# Designing a minibinder for a bulb-type lectin domain

The target is a bulb-type lectin domain-containing protein from Polyangiaceae.

Target sequence: MRQTLCFAIAAAGLMSFASIAEAKDRLGPDEVLNKGDSLTSNNGVYSLVCQQDGNLVLYIKGGSRALWASRTDGKAITGCIMQGDGNLVLYAYSGRAVWATGTHGHPGAYLVVQDDGNVVIYSLEGKALWATGTHH

Starting binder: EVEAEIEEDDRFRRITLRYGGKTYHALVQKRRPRIVVVFFPDRIVRARAEGPITPEDVLAVVEAQ

Predicted complex (target, then binder):
Amino acid sequence: MRQTLCFAIAAAGLMSFASIAEAKDRLGPDEVLNKGDSLTSNNGVYSLVCQQDGNLVLYIKGGSRALWASRTDGKAITGCIMQGDGNLVLYAYSGRAVWATGTHGHPGAYLVVQDDGNVVIYSLEGKALWATGTHH
Amino acid sequence: EVEAEIEEDDRFRRITLRYGGKTYHALVQKRRPRIVVVFFPDRIVRARAEGPITPEDVLAVVEAQ
């Protein structure tokens, strides 16, 4: 099924986008990957999945083989945020940080699921700040 | 009735809101752009704000769900 990204009509104090599933390979600053959502590399081979069990897992798409995991399964995770300060953080429902890359201090950093299978946080200038180390 | 607690560090303000017998948590990024994040059991809701975020703003997000 083909979907077009719909722009949300801004309401006072709150802006949201229509709930349209669209494949993307990255999280920009302040973007959220909610429980049940995933990022997929542009070649379609690799997916980073925020699982219902609270684990953040990199898979080869089409198979179930895990290449990397945050190992946060069984924790009360609600989602993760690519924070505007450059830190990628998994949050519990209580708002407690459960896991983080520790990459704060890099405003504008962004996360990419790459076609080589590596997942990398880049600074605004393009410097690699963190990686899963899973390139093939 | 509405009760709120605010905790702060150098990067974030955390608002804990007690309303309707439930507890809600929100995180406000101090660095611009100012982002308010409200945590729900099944999702994170974020909004961009132009001005200071108060517990009443968090309540409005909670009530809109």

All structures and binding outcomes here are computed predictions, untested by experiment.

1. How does the F39L variant bind compared with the parent sequence (the best design so far, initially the starting binder)? Result: It is predicted to bind more weakly. In strand 4, binder Phe39 rests against target Tyr91, Tyr93 and Gly95, whereas the leucine variant cannot be placed reliably. This tyrosine-rich patch probably suits a broad aromatic ring better than a smaller, branched side chain. Phe39 stays.

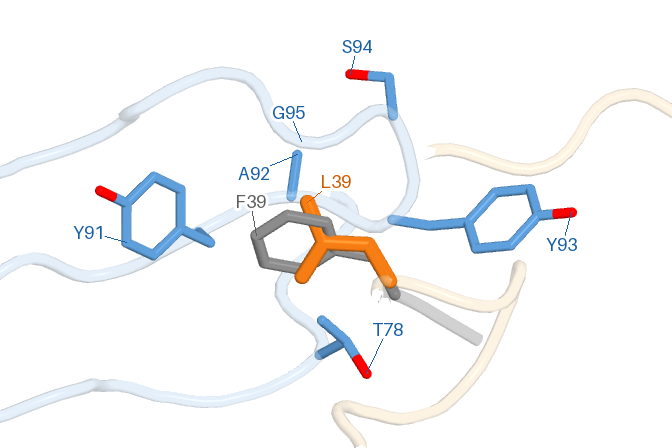
F39L overlaid on the parent's pose near target Tyr91, Tyr93 and Gly95, with the old side chain gray, the new one orange and target residues blue. In every panel, a dashed line is a polar contact in that particular model; only those that persist from model to model count as bonds in the text.

2. Is P41V a favourable swap? Result: No, it is predicted to be unfavourable. Binder Pro41 touches target Tyr93 from the loop between strands 4 and 5, and with valine the binding arrangement becomes uncertain. Proline's rigid ring may hold this turn in shape, and it is retained.

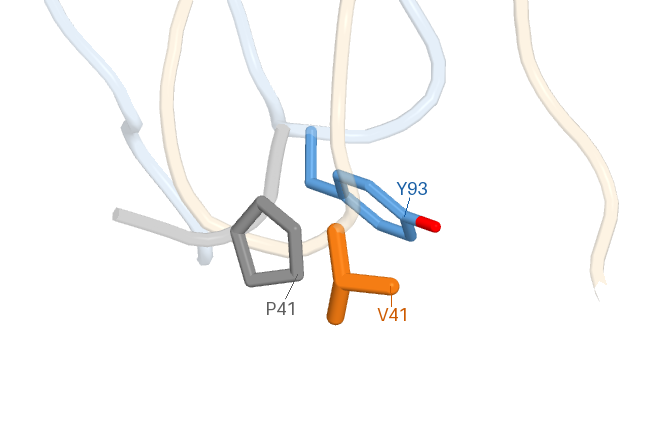
P41V overlaid on the parent's pose beside target Tyr93.

3. Is the R11E variant predicted to improve on the parent sequence? Result: No, it is a step backward. Binder Arg11, in a loop, only grazes target Asp85 and His104, yet the glutamate variant yields no dependable complex. A negative charge near Asp85 could be repelled. Arg11 stays.

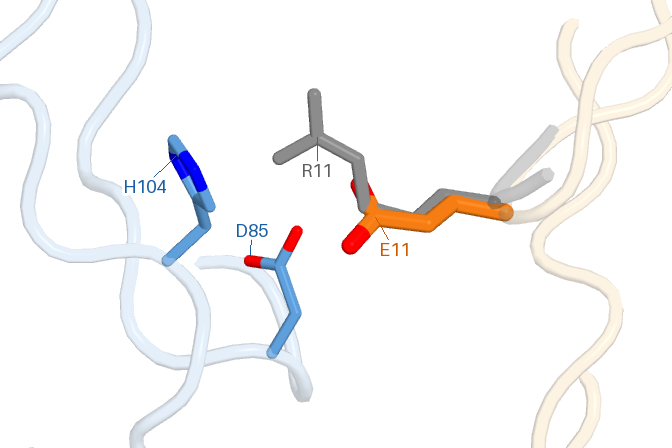
R11E overlaid on the parent's pose near target Asp85 and His104.

4. Say we engineer I44N into the binder: gain, loss or no real change? Result: A predicted loss. In strand 5, binder Ile44 nestles among target Val32, Thr78, Gly79 and Ile81, while its backbone hydrogen-bonds to target Asn34. The variant has no well-defined placement, plausibly because asparagine's polar amide is costly to bury on this largely nonpolar patch. The swap is dropped.

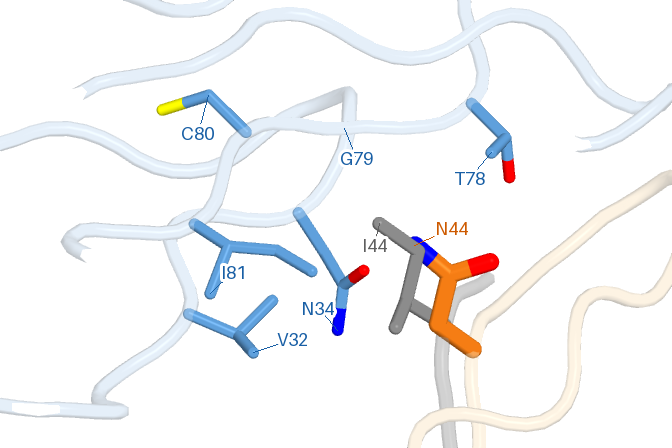
I44N overlaid on the parent's pose among target Val32, Asn34, Thr78 and Ile81.

5. How does a variant with I35L and I44T compare with the parent sequence? Result: Its predicted binding is weaker. Binder Ile35, in strand 4, only brushes target Asp30, while Ile44 covers the patch around target Val32 and Ile81. The variant's contacts cannot be trusted. A second polar replacement at position 44 is the likelier cause, although neither swap is tested alone. Both isoleucines stay.

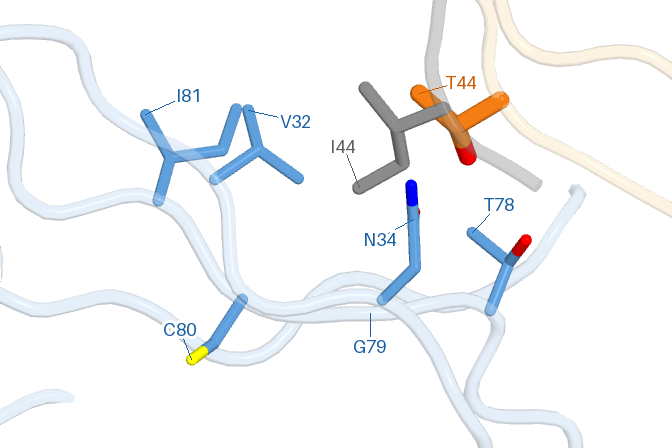
I44T overlaid on the parent's pose near target Val32, Gly79 and Ile81.

6. Are F40D and A47R favourable together? Result: No, they are predicted to be unfavourable. Binder Phe40 in strand 4 hydrogen-bonds through its backbone to target Thr78, and binder Ala47 in strand 5 touches target Leu14. No convincing complex emerges after the swaps. Aspartate might unsettle the strand, or arginine might suit a nonpolar neighbour poorly. Neither is kept.

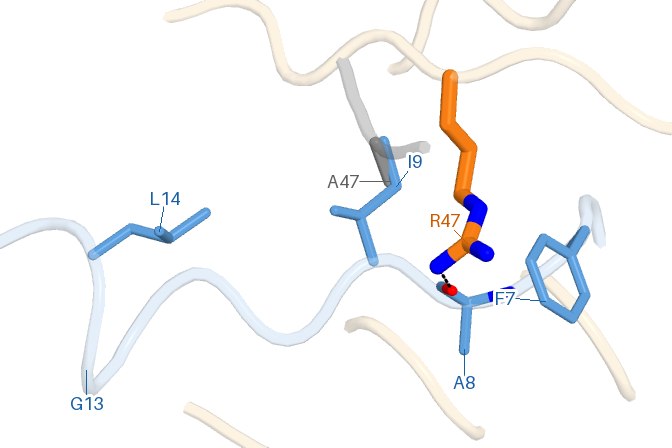
A47R with target Phe7, Ile9 and Leu14.

7. Is the Q29L variant predicted to be an improvement? Result: Yes, a large one. In strand 3, binder Gln29 scarcely reaches target Asp30 and Gly84, but leucine settles against target Gln83, Gly84 and Asp85. Binder Arg32 also gains a salt bridge to target Asp30. Even polar residues offer carbon surfaces, and leucine's fit against them may help bring the charged pair together. Q29L joins the parent sequence.

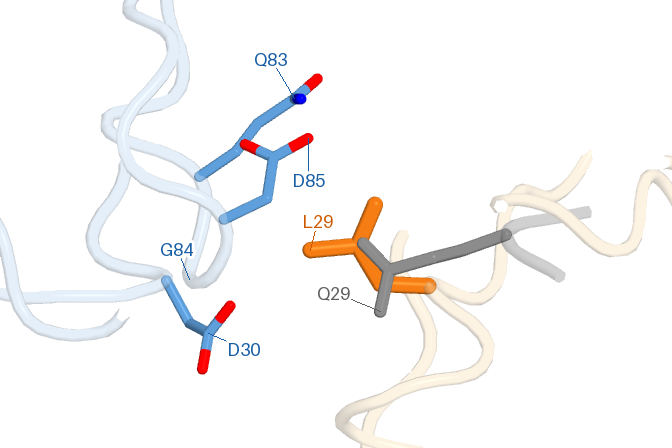
Q29L with target Asp30, Gln83, Gly84 and Asp85.

8. Does V2A bring a gain, a loss or no real change? Result: No real change is predicted. In strand 1, binder Val2 touches target Phe7 and shares a backbone hydrogen bond with it. Alanine preserves both interactions, suggesting that valine's extra carbons add little to this main-chain pairing. The parent sequence stands.

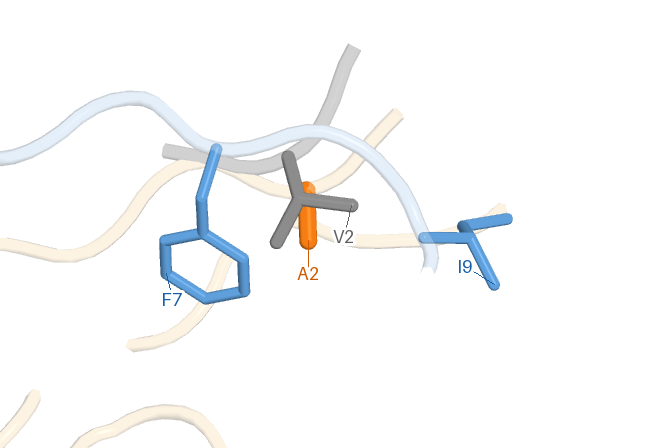
V2A beside target Phe7 and Ile9.

9. How does the E56A variant bind relative to the parent sequence? Result: Its predicted binding is about the same. Binder Glu56, in the helix, leans on target Phe7, whereas alanine has no consistent partner. Meanwhile, binder Val61 and Ala64 gain contact with target Phe17, which may offset the loss. The swap is not adopted.

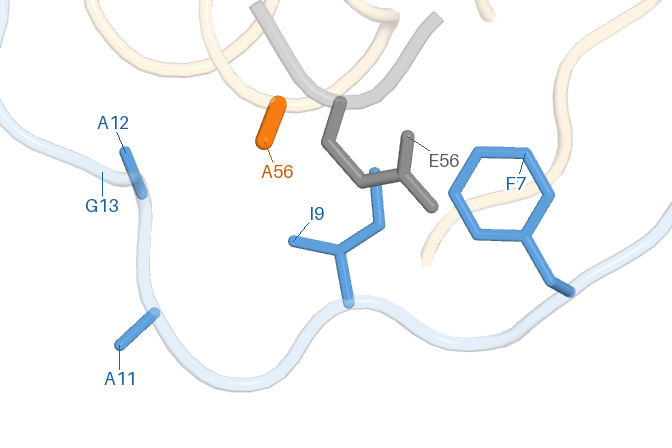
E56A near target Phe7, Ile9 and Ala12.

10. Is the combination of R11S and H25S favourable? Result: No, it is predicted to be unfavourable. Binder Arg11 now lies against target His104 and hydrogen-bonds to it, and serine loses both interactions. In strand 3, binder Ser25 keeps the histidine's hydrogen bond to the backbone of target Ser94 but gives up its packing there. Either shortened side chain could be responsible, and both swaps are dropped.

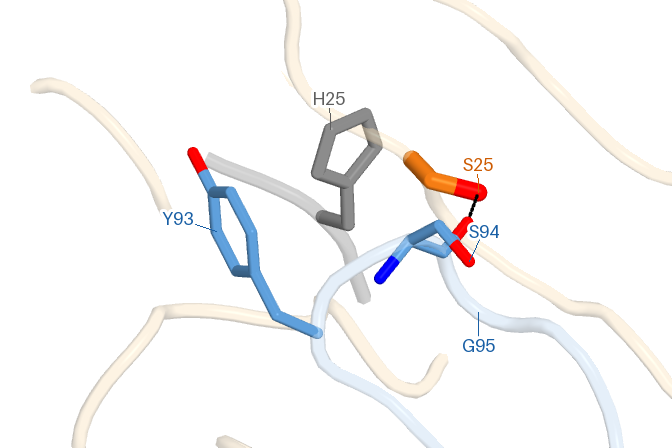
H25S beside target Tyr93, Ser94 and Gly95.

11. Is R11L predicted to improve the parent sequence? Result: No, it is a step backward. Leucine loses binder Arg11's hydrogen bond and packing with target His104. A new hydrogen bond from the backbone of binder Thr23 to target Tyr93 apparently does not compensate. Alongside the glutamate and serine variants, this suggests a preference for a long, positive hydrogen-bond donor. Arg11 remains.

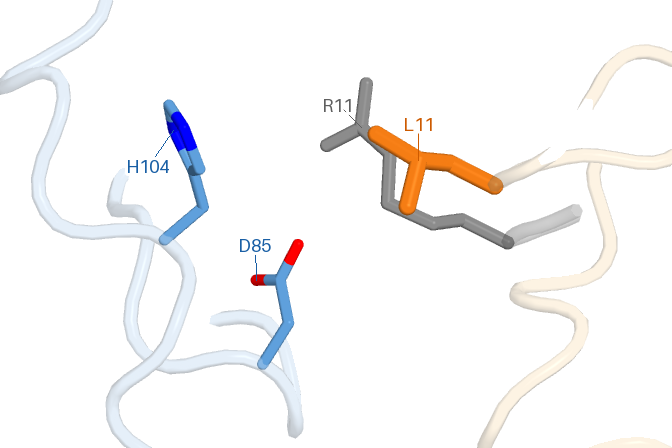
R11L near target Asp85 and His104.

12. Say we introduce D42R: gain, loss or no real change? Result: A large predicted loss. Binder Asp42, in the loop after strand 4, only skims target Lys35 and Thr78, yet with arginine the binder finds no credible position. Reversing the charge near Lys35 may cause repulsion, or the turn may depend on aspartate. The swap is discarded.

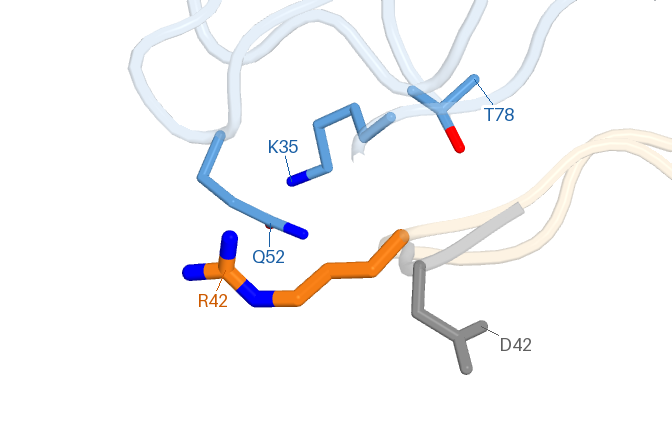
D42R overlaid on the parent's pose near target Lys35, Gln52 and Thr78.

13. How does the D42T variant compare with the parent sequence? Result: It is expected to bind more weakly. Threonine keeps the faint contact with target Lys35 and Thr78, but binder Leu29 loses touch with target Asp85. A neutral residue costing less than a positive one fits an attraction between binder Asp42 and target Lys35, though no salt bridge appears. Asp42 stays.

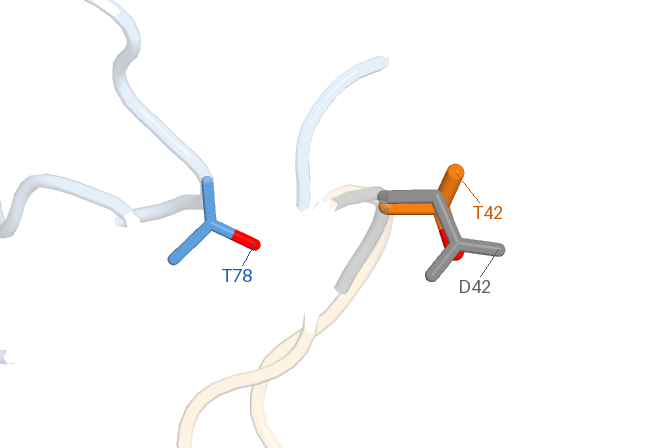
D42T beside target Thr78.

14. Are I6T and F40Q a favourable pair? Result: No, they are predicted to be strongly unfavourable. Binder Ile6 in strand 1 pairs backbone to backbone with target Gln3, and the backbone of binder Phe40 bonds to target Thr78. The variant cannot be positioned with confidence. Both new residues could still make backbone bonds, so the contacts alone do not explain the drop; lost hydrophobic support for the fold is one possibility. Neither swap is kept.

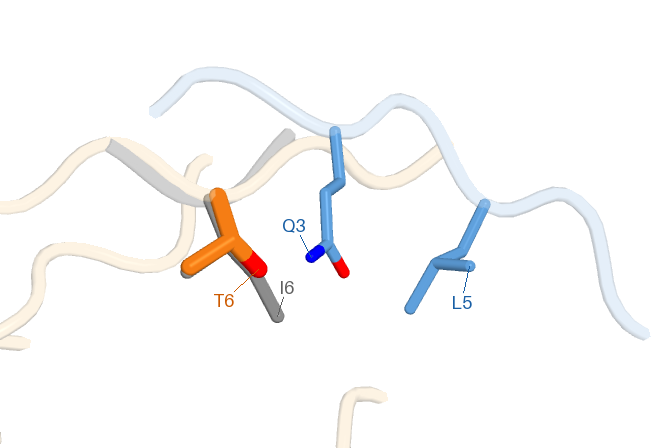
I6T overlaid on the parent's pose beside target Gln3 and Leu5.

15. Is the L29R variant predicted to be an improvement? Result: No, it is a large step backward. Binder Arg29 trades leucine's fit against target Gln83, Gly84 and Asp85 for a salt bridge to target Asp30, while binder Arg32 loses its own bridge to that residue. The variant seems to sacrifice packing merely to replace one ion pair with another, despite added contact between binder Phe39 and target Thr78. Leu29 stays.

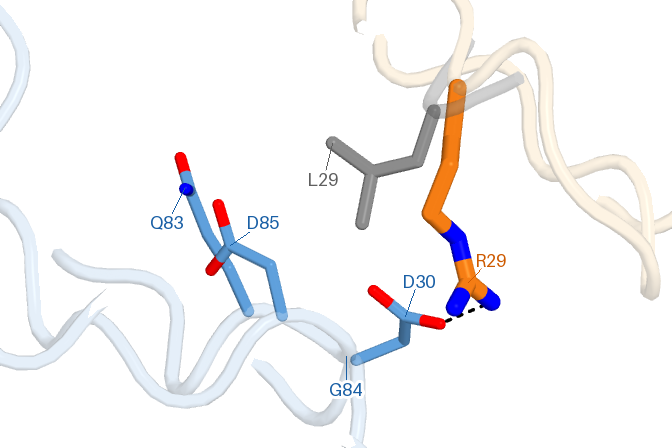
L29R with target Asp30, Gln83, Gly84 and Asp85.

16. Say we combine E1M and R48E: gain, loss or no real change? Result: A predicted gain. At the binder's N-terminus, Glu1 has no steady partner, while methionine lightly brushes target Cys6 and Phe7. In strand 5, binder Glu48 keeps the backbone pairing that arginine makes with target Ser16. Extra nonpolar contact or altered charge could help, but the contacts single out neither. Both swaps enter the parent sequence.

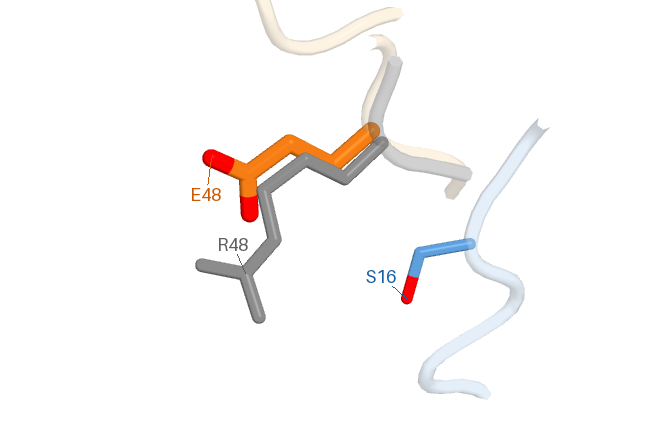
R48E beside target Ser16.

17. How does V2A affect binding in this updated parent sequence? Result: Predicted binding is again about the same. Alanine retains valine's backbone bond and contact with target Phe7. Binder Met1 additionally meets target Ala8, and binder Ala4 meets target Phe7, so more contact need not mean a better design. Val2 stays.

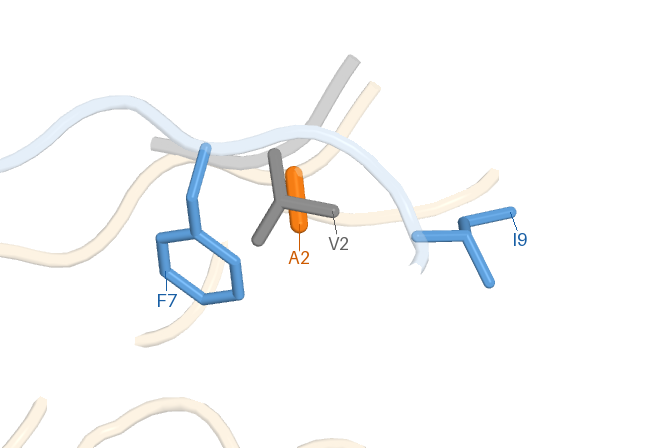
V2A with target Phe7 and Ile9.

18. Are V61K and A64N favourable together? Result: No, they are predicted to be unfavourable. Binder Val61 and Ala64, both in the helix, rest on target Phe17, and neither replacement holds that contact. Binder Arg32 also loses packing against target Asp30. The aromatic ring probably prefers nonpolar neighbours, though each swap's share is unknown. Both are dropped.

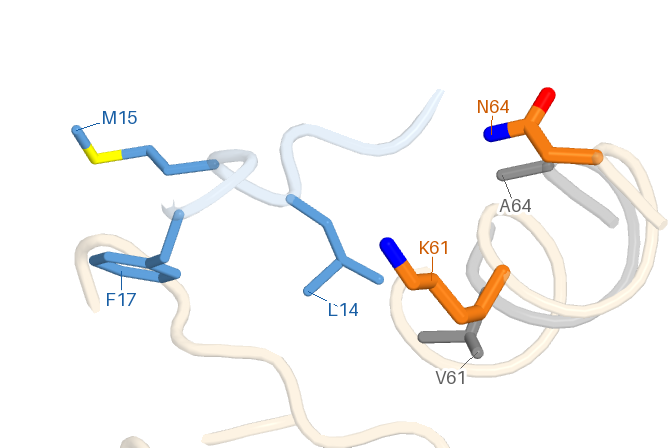
V61K and A64N near target Leu14, Met15 and Phe17.

19. Is the V37F variant predicted to improve on the parent sequence? Result: Yes, it is an improvement. In strand 4, binder Val37 touches only target Ile81, while phenylalanine spans target Asp30, Val32 and Ile81. Fuller coverage of this partly hydrophobic surface seems to outweigh the contacts lost between binder Leu29 and target Gly84, and between binder Arg46 and target Asp30. V37F is carried forward.

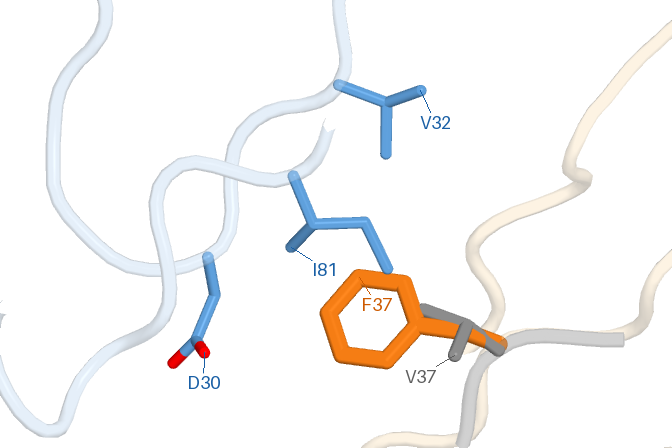
V37F with target Asp30, Val32 and Ile81.

The best design overall carries E1M, Q29L, V37F and R48E. Its interface is modelled with confidence, and it is predicted to bind far better than the starting binder.

Final sequence: MVEAEIEEDDRFRRITLRYGGKTYHALVLKRRPRIVFVFFPDRIVRAEAEGPITPEDVLAVVEAQ

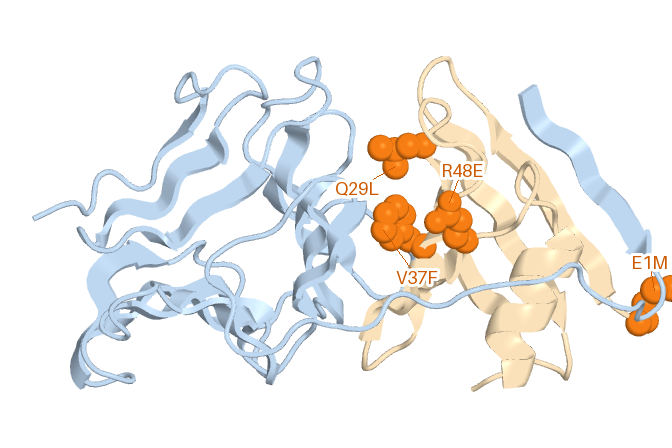
The final complex, with the target pale blue, the binder pale orange and side chains that differ from the start as orange spheres.

The predictions favour a hydrophobic face on binder strands 3 to 5: leucine at 29 against target Gln83 and Asp85, phenylalanine at 37 and isoleucine at 44 over target Val32 and Ile81, and an aromatic ring at 39 beside target Tyr91 and Tyr93. Around it, they favour binder Arg11 near target Asp85 and His104, binder Arg32 paired with target Asp30, and a binder turn containing Pro41 and Asp42.

Binder strand 1 pairs with the target's N-terminal backbone, and its position 2 accepts valine or alanine. Support for binder Met1, His25, Glu48 and nonpolar residues at 6, 40, 47, 61 and 64 comes only from paired swaps, so it is less certain. The predictions argue against arginine at binder position 29, leucine at 39, polar residues at 44, valine at 41, and removing or reversing the charge at 11 or 42.